# Designing a nanobody against Globin-1

The surface covered by the binder, a 125-residue nanobody, is formed by several helices and two loops of Globin-1 from Cacopsylla melanoneura. All structures and binding effects described here are computed, not measured.

Target sequence: MDITTSYEKQVQDISDDRLEAVVQSIDVVKRDIDGFGAEIFTTLFKEHPEYLSLFTRLRDIPRDQLEDNIHFKRHAKSVVTAVAHTVTNLRNSSLVLPELERLGVEHLRRKVQPEQFTAVNGVILKVISGKVSDPEILATWKEILNIISNFIASSPGWFNKLEPIYPLLQGGPINWKLYIVAVGRKNCLSG

Starting nanobody: QVQLVESGGGLVQAGGSLRLSCAASGRISSDGTSGWFRQAPGKEREFVAAIELSDGSTYYADSVKGRFTISRDNAKNTVYLQMNSLKPEDTAVYYCAAILFAPPLPDEPDFYTYWGQGTQVTVSS

Structure prediction before any mutation:
């Protein structure tokens, strides 16, 4: 079963009532996008301090100055708004799946591995659980975040082993996005 | 689902001004971002400007900063690029682009989902 069909089947298994409850809970997140995003990234860097090196504009900033840094704030806003958009449009796979693939590829181009990119989803759920108390809504959030992270981790661009061969086989210019993914997987998985 | 149509391009002398418009048919989320990119013949597409629809934050390429202004009119569902002090180096096809959330990098074209077909701007000396 391909990753698009797998995504669509998993989303179909979420009832309309459960999805609507999650979508309504997004209003809590949107009331303080900056605060929610800051909590996600401070929690991420607390649990994974080595991930800071992946942010070229943040890795030299003292840890006690990160939350006030403009690039920190921009990335935090991007994560929150992307999650809110994706969850709101979860059933519209033709809209959200290309966006998720673009996000994954651009992060891999910057040497972020699939496991590192998707680790933020566990942190997102943790931060949501401090804002939303209904355990059934939280369970649905967990299902949705798993569906999203499984799609990103299974994306063809993340598992392609033919990085410099693809352009030659197709007669086109080298696709630097595929090259970064293939090289990054080899070099980063040894840790 | 969202269609973008650029207008306002044309021929102008160096030092002149043009105002480009990007009309959206369909709803761009209040969390979305609209941008302008340009491509000169034989060159790669390059970032010009972007505006975040949630708070109006703007971003500009160094080559246009101080000369170009991006703005929006929510009532018309339209984004504008005011181009002043035009130079022959500004000659390009200008493309409007949009995405329905805040991209991690507003100057990276690969994040943008929707693209217009472009409008030609030609600056003569």
């Amino acid at each position: 079963m391909d990753i698009t069909t797998s995504y669509e089947k998993q989303v179909q298994d979420i009832s309309d009532d459960r999805l609507e409850a999650v979508v309504q809970s997004i209003d809590v997140v949107k009331r303080d996008i900056d605060g929610f995003g800051a909590e996600i990234f401070t929690t991420l860097f607390k649990e994974h301090p080595e991930y800071l090196s992946l942010f070229t504009r943040l890795r030299d900033i003292p840890r006690d100055q990160l939350e006030d840094n403009i690039h920190f704030k921009r990335h935090a806003k991007s994560v929150v708004t992307a999650v809110a958009h994706t969850v709101t449009n979860l059933r519209n796979s033709s809209l959200v799946l290309p966006e998720l693939e673009r996000l994954g590829v651009e992060h891999l181009r910057r040497k972020v591995q699939p496991e590192q990119f998707t680790a933020v989803n566990g942190v997102i759920l943790k931060v949501i659980s401090g804002k939303v108390s209904d355990p059934e809504i939280l369970a649905t959030w967990k299902e949705i975040l798993n569906i999203i992270s499984n799609f990103i981790a299974s994306s063809p661009g993340w598992f392609n082993k033919l990085e410099p061969i693809y352009p030659l086989l197709q007669g086109g210019p080298i696709n630097w996005k595929l090259y970064i993914v293939a090289v990054g997987r080899k070099n980063c998985l040894s840790g | 689902q969202v269609q973008l149509v650029e207008s306002g391009g044309g021929l102008v002398q160096a030092g002149g001004s043009l105002r480009l418009s990007c009309a959206a048919s369909g709803r761009i989320s209040s969390d979305g971002t609209s941008g302008w990119f340009r491509q000169a013949p034989g060159k790669e597409r390059e970032f010009v400007a972007a505006i975040e629809l949630s708070d109006g934050s703007t971003y500009y390429a160094d080559s246009v900063k101080g000369r170009f202004t991006i703005s929006r009119d929510n009532a018309k569902n339209t984004v504008y690029l005011q181009m002043n002090s035009l130079k022959p180096e500004d000659t390009a096809v200008y493309y409007c682009a949009a995405i329905l959330f805040a991209p991690p990098l507003p100057d990276e074209p690969d994040f943008y989902t929707y693209w217009g077909q472009g409008t030609q701007v030609t600056v003569s000396s």

Residues are numbered sequentially along each chain, not by an antibody scheme. Substitutions are always in the binder.

## Trial 1: L100N

Leu100, in CDR3, has no assignable contacts because the starting design lacks a reliable pose. With L100N introduced, predicted affinity rises. Asn100 rests against target His85 and hydrogen-bonds to Glu99, a polar link that may help locate the loop. The substitution is kept.

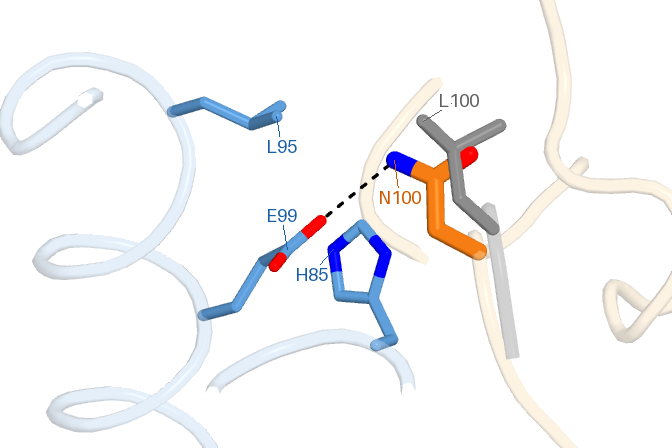
L100N near target His85, Leu95 and Glu99, with the old side chain gray, the new one orange and target residues blue. Only one of the repeated predictions is pictured each time, with dashes for its possible hydrogen bonds; the text counts only contacts that most of the models share.

## Trial 2: P103D

Pro103, in CDR3, grazes target Ser78. Relative to the best design so far, P103D is expected to bind far worse. No dependable pose emerges, perhaps because the loop needs proline's rigidity. Pro103 stays.

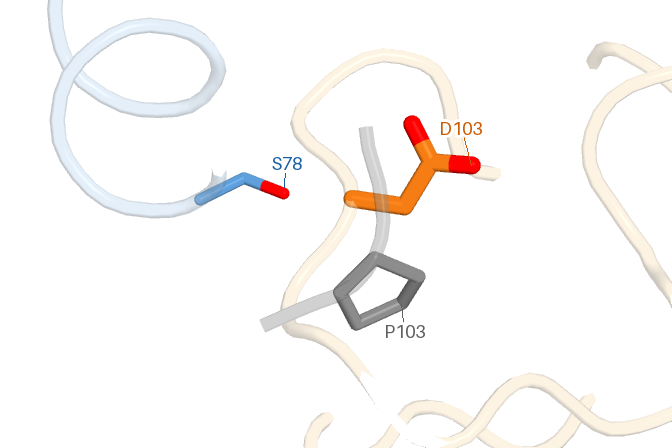
P103D beside target Ser78.

## Trial 3: Y114F

Tyr114, in CDR3, lightly touches target Leu95 and Glu99. In silico, the Y114F variant's affinity is on par with the best design so far. Phe114 brushes only Leu95, and the hydroxyl appears to contribute little here. Tyrosine is retained.

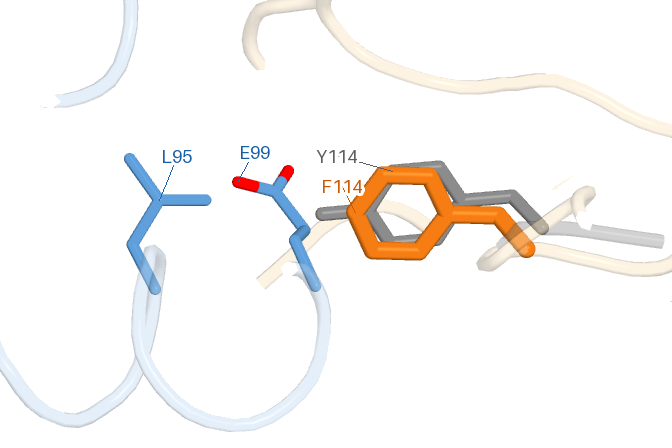
Y114F with target Leu95 and Glu99.

## Trial 4: A102Q

Ala102, in CDR3, lies against target Lys77 and Ser78, with backbone hydrogen bonds to Ser78 and Thr81. In the A102Q variant, the modelled interaction is weakened. Glutamine preserves these contacts and adds packing on Thr81, but binder Glu52 stops packing against Lys77, a possible cost. Alanine stays.

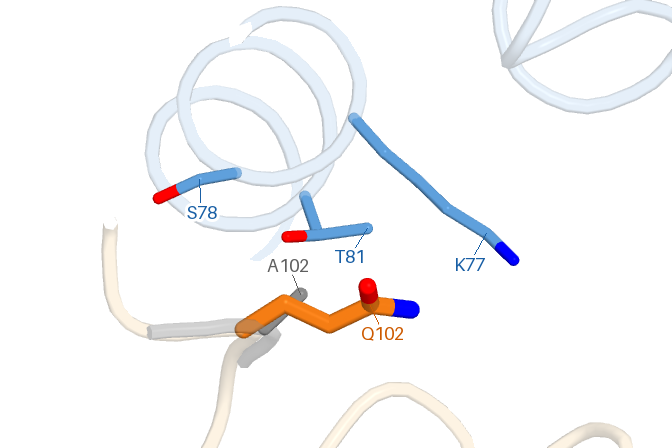
A102Q with target Lys77, Ser78 and Thr81.

## Trial 5: A102Y

Tyrosine now replaces the same alanine beside target Lys77, Ser78 and Thr81. With A102Y introduced, predicted affinity holds steady. Tyr102 keeps the backbone bonds, packs against Arg74, Lys77 and Thr81, and hydrogen-bonds to Arg74. Losses elsewhere, including the salt bridge from binder Asp55 to Lys77, may offset these gains. Ala102 is retained.

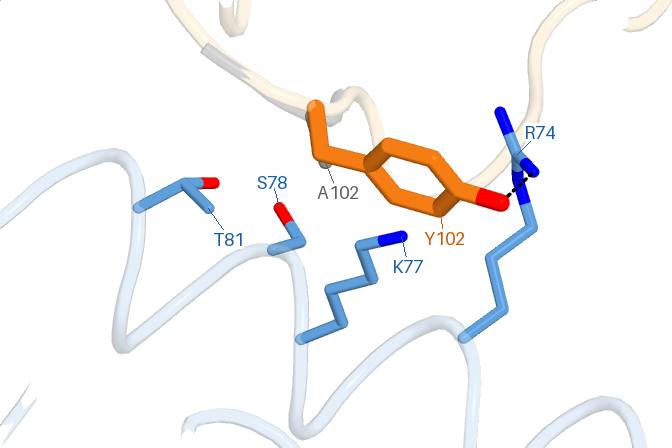
A102Y with target Arg74, Lys77, Ser78 and Thr81.

## Trial 6: A102N

Ala102, with its backbone bonded to target Ser78 and Thr81, is changed to asparagine. A102N is expected to bind far worse than the best design so far. The pose becomes uncertain. Size alone cannot be responsible, since tyrosine fits; amide side chains may suit this position poorly. Alanine stays.

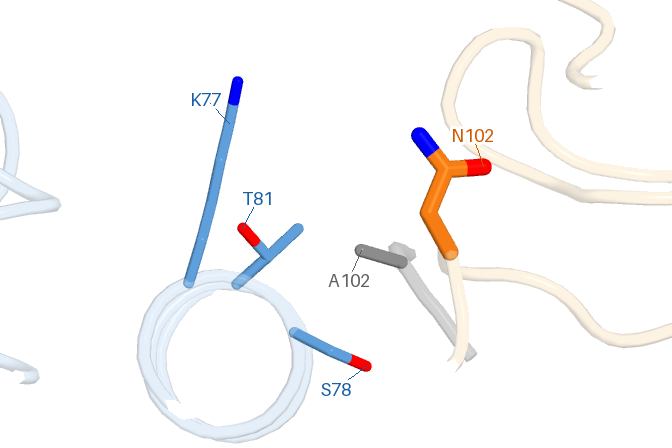
A102N near target Lys77, Ser78 and Thr81.

## Trial 7: D107A

Asp107, in CDR3, makes only glancing contact with target Arg57. In silico, the D107A variant's affinity declines sharply. No reliable pose remains. So slight a contact hardly explains this, although the negative charge may attract the arginine from a distance. Aspartate is retained.

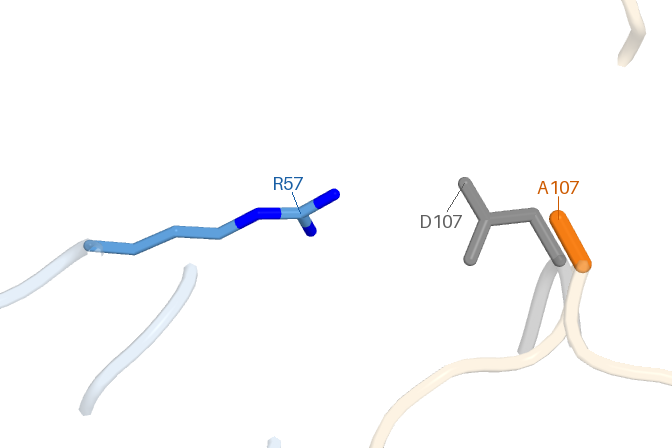
D107A beside target Arg57.

## Trial 8: S29P

Ser29, in CDR1, skims target His85. In the S29P variant, the predicted interaction is weakened. The binder cannot be placed with confidence, possibly because proline distorts the loop's backbone. Serine stays.

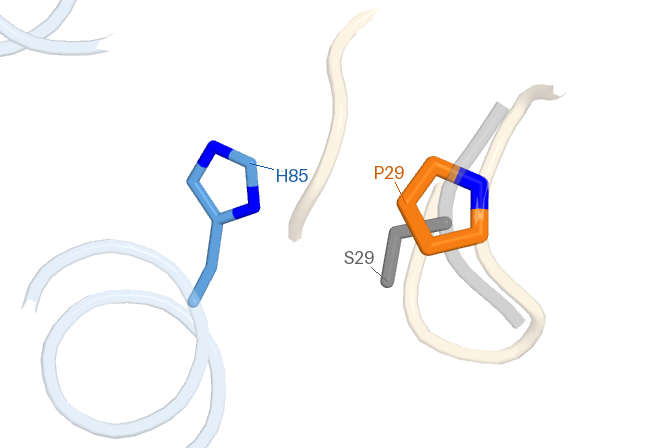
S29P beside target His85.

## Trial 9: Y112G

Tyr112, in CDR3, just reaches target Arg102. With Y112G introduced, computed affinity falls steeply. The model yields no trustworthy pose. The contact is too light to account for this, so the ring may instead support CDR3's shape. Tyrosine is retained.

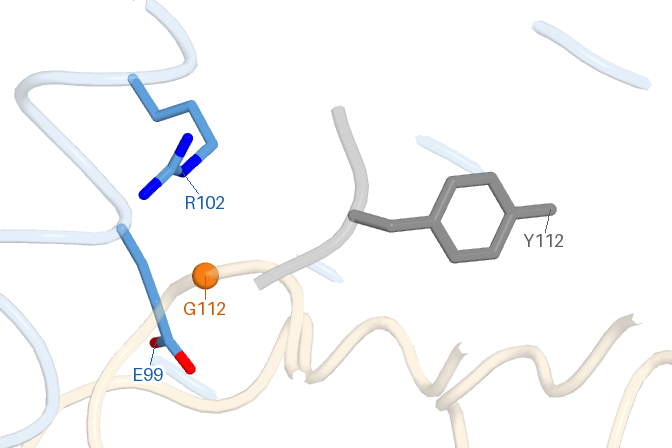
Y112G laid onto the earlier design's pose, with target Glu99 and Arg102.

## Trial 10: L105E

Leu105, in CDR3, brushes target Arg57 and Arg110. Relative to the best design so far, L105E is expected to bind better. Glu105 forms a salt bridge with Arg110, while binder Glu108 loses its own. A carboxylate plausibly suits these arginines better than a hydrocarbon does. L105E is carried forward.

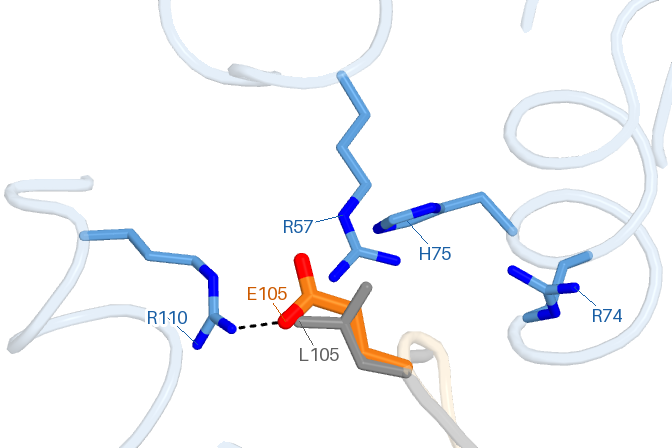
L105E with target Arg57, Arg74, His75 and Arg110.

## Trial 11: S54D

Ser54, in CDR2, grazes target Lys77. In silico, the S54D variant's affinity matches the best design so far. Asp54 forms a salt bridge with Lys77, but binder Asp55 loses its bridge and Glu52 its packing there. The lysine seems merely to change partners. Serine stays.

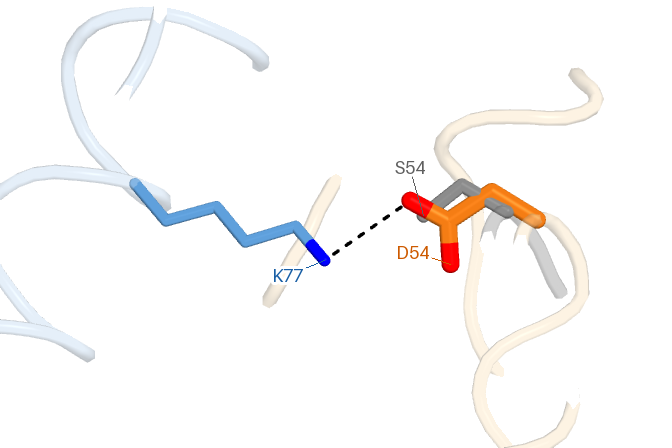
S54D beside target Lys77.

## Trial 12: D110G

Asp110, in CDR3, hydrogen-bonds to target Tyr166 and, through its backbone, to Arg102. It also presses against the similarly charged Glu106. In the D110G variant, the predicted interaction is strengthened. Glycine keeps only the backbone bond, and binder Gln1 gains a hydrogen bond to target Ser94. Relief of charge repulsion probably outweighs the lost contacts. D110G is kept.

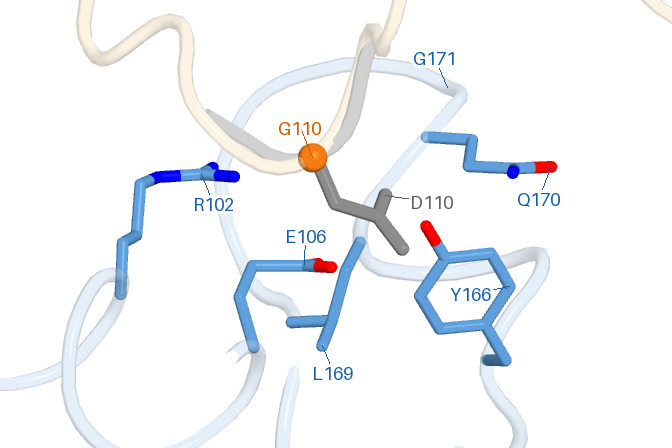
D110G with target Arg102, Glu106, Tyr166 and neighboring loop residues.

## Trial 13: N100L

Asn100, which contacts target His85 and hydrogen-bonds to Glu99, returns to leucine. With N100L introduced, modelled affinity falls. Leu100 packs against His85 and Leu95 but cannot bond to Glu99. Together with trial 1, this suggests that the polar link is worth more than extra hydrophobic contact. Asparagine stays.

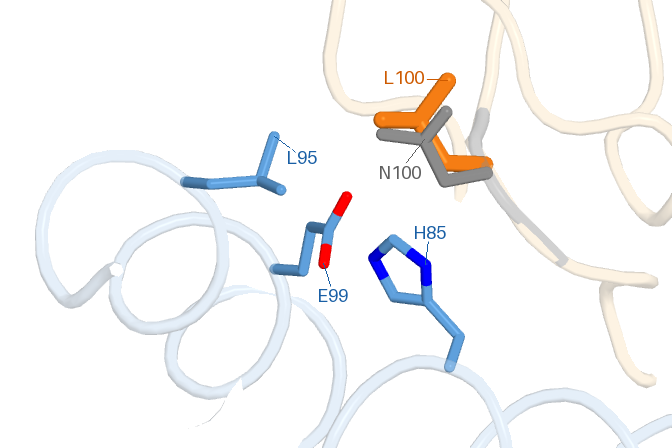
N100L with target His85, Leu95 and Glu99.

## Trial 14: F111N

Phe111, in CDR3, sits against target Leu103, Glu106 and Arg110. F111N is expected to bind about as well as the best design so far. Asn111 only skims Glu106, but binder Tyr114 gains hydrogen bonds to Glu99 and the Leu95 backbone, which may compensate. Phenylalanine is retained.

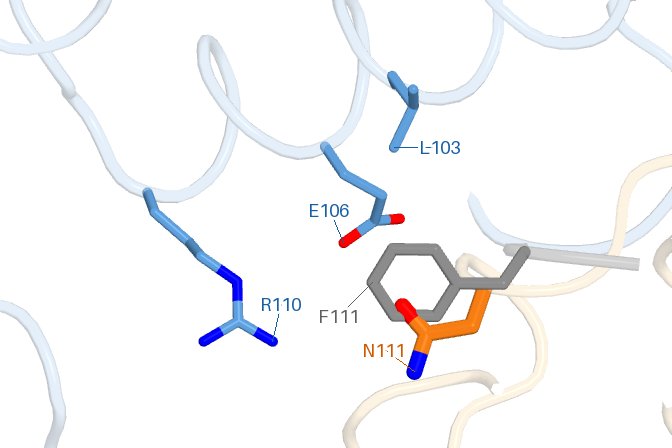
F111N with target Leu103, Glu106 and Arg110.

## Trial 15: F111W

Tryptophan replaces the same phenylalanine against target Leu103, Glu106 and Arg110. In silico, the F111W variant's affinity improves over the best design so far. Trp111 keeps all three contacts and reaches His107, while binder Glu105 and Asp107 gain salt bridges to Arg57. Although trial 14 suggests a ring is not essential, the larger one may fill the site better and settle the loop. F111W is carried forward.

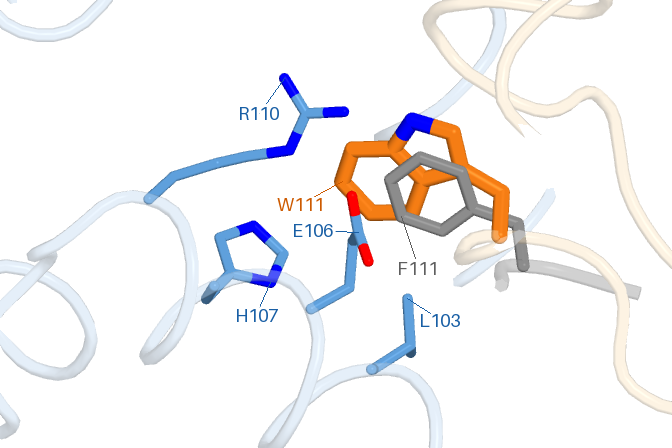
F111W with target Leu103, Glu106, His107 and Arg110.

## Trial 16: E108P

Glu108, in CDR3, forms salt bridges with target Arg57 and Arg109, although it lies near the negative Glu106. In the E108P variant, the predicted interaction is greatly weakened. Pro108 merely brushes Arg110, and binder Asp107 also loses its bridge to Arg57. Lost charge pairing and a constrained backbone may both contribute. Glutamate stays.

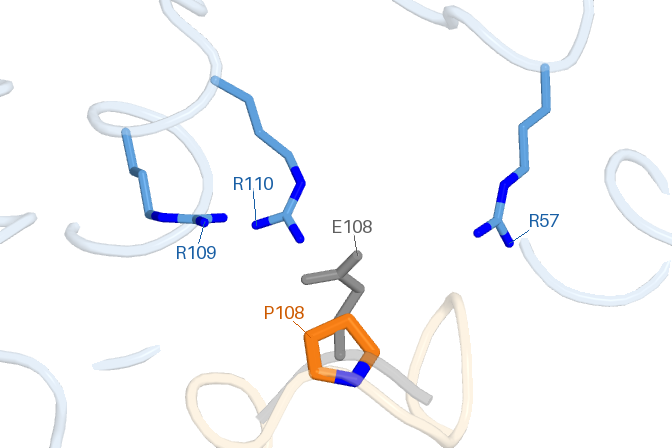
E108P with target Arg57, Arg109 and Arg110.

## The resulting design

The best design overall combines L100N, L105E, D110G and F111W. It has a confidently modelled interface and is predicted to bind far better than the starting nanobody.

Final sequence: QVQLVESGGGLVQAGGSLRLSCAASGRISSDGTSGWFRQAPGKEREFVAAIELSDGSTYYADSVKGRFTISRDNAKNTVYLQMNSLKPEDTAVYYCAAINFAPPEPDEPGWYTYWGQGTQVTVSS

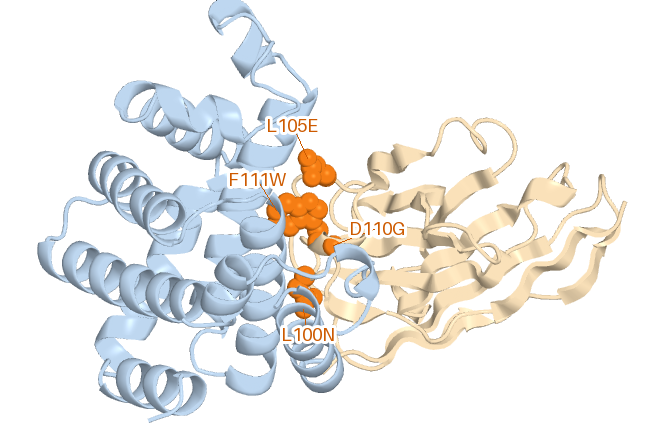
The final complex, with the target pale blue, the binder pale orange and the side chains that differ from the start shown as orange spheres.

## What this target wants from a binder

The predictions favor an interface carried mainly by CDR3. Acidic side chains at binder positions 105, 107 and 108 pair with the target's cluster of Arg57, Arg109 and Arg110. Position 110, beside target Glu106, does better with glycine than aspartate. A broad aromatic side chain at 111 covers target Leu103 and His107, and asparagine at 100 supplies a hydrogen bond to Glu99.

Binder Phe101 packs against target Thr81, Ala82 and Leu103, while Ala102 offers its backbone to Ser78 and Thr81. Outside CDR3, binder Asp31 and Glu52 pair with target Lys30 and Lys77, though neither was varied.

The predictions disfavor asparagine or glutamine at binder position 102 and proline at 29 or 108, and show no gain from another acid near target Lys77. They also favor keeping binder Pro103, Asp107 and Tyr112, whose replacement is very costly in the models even when their direct contacts are slight.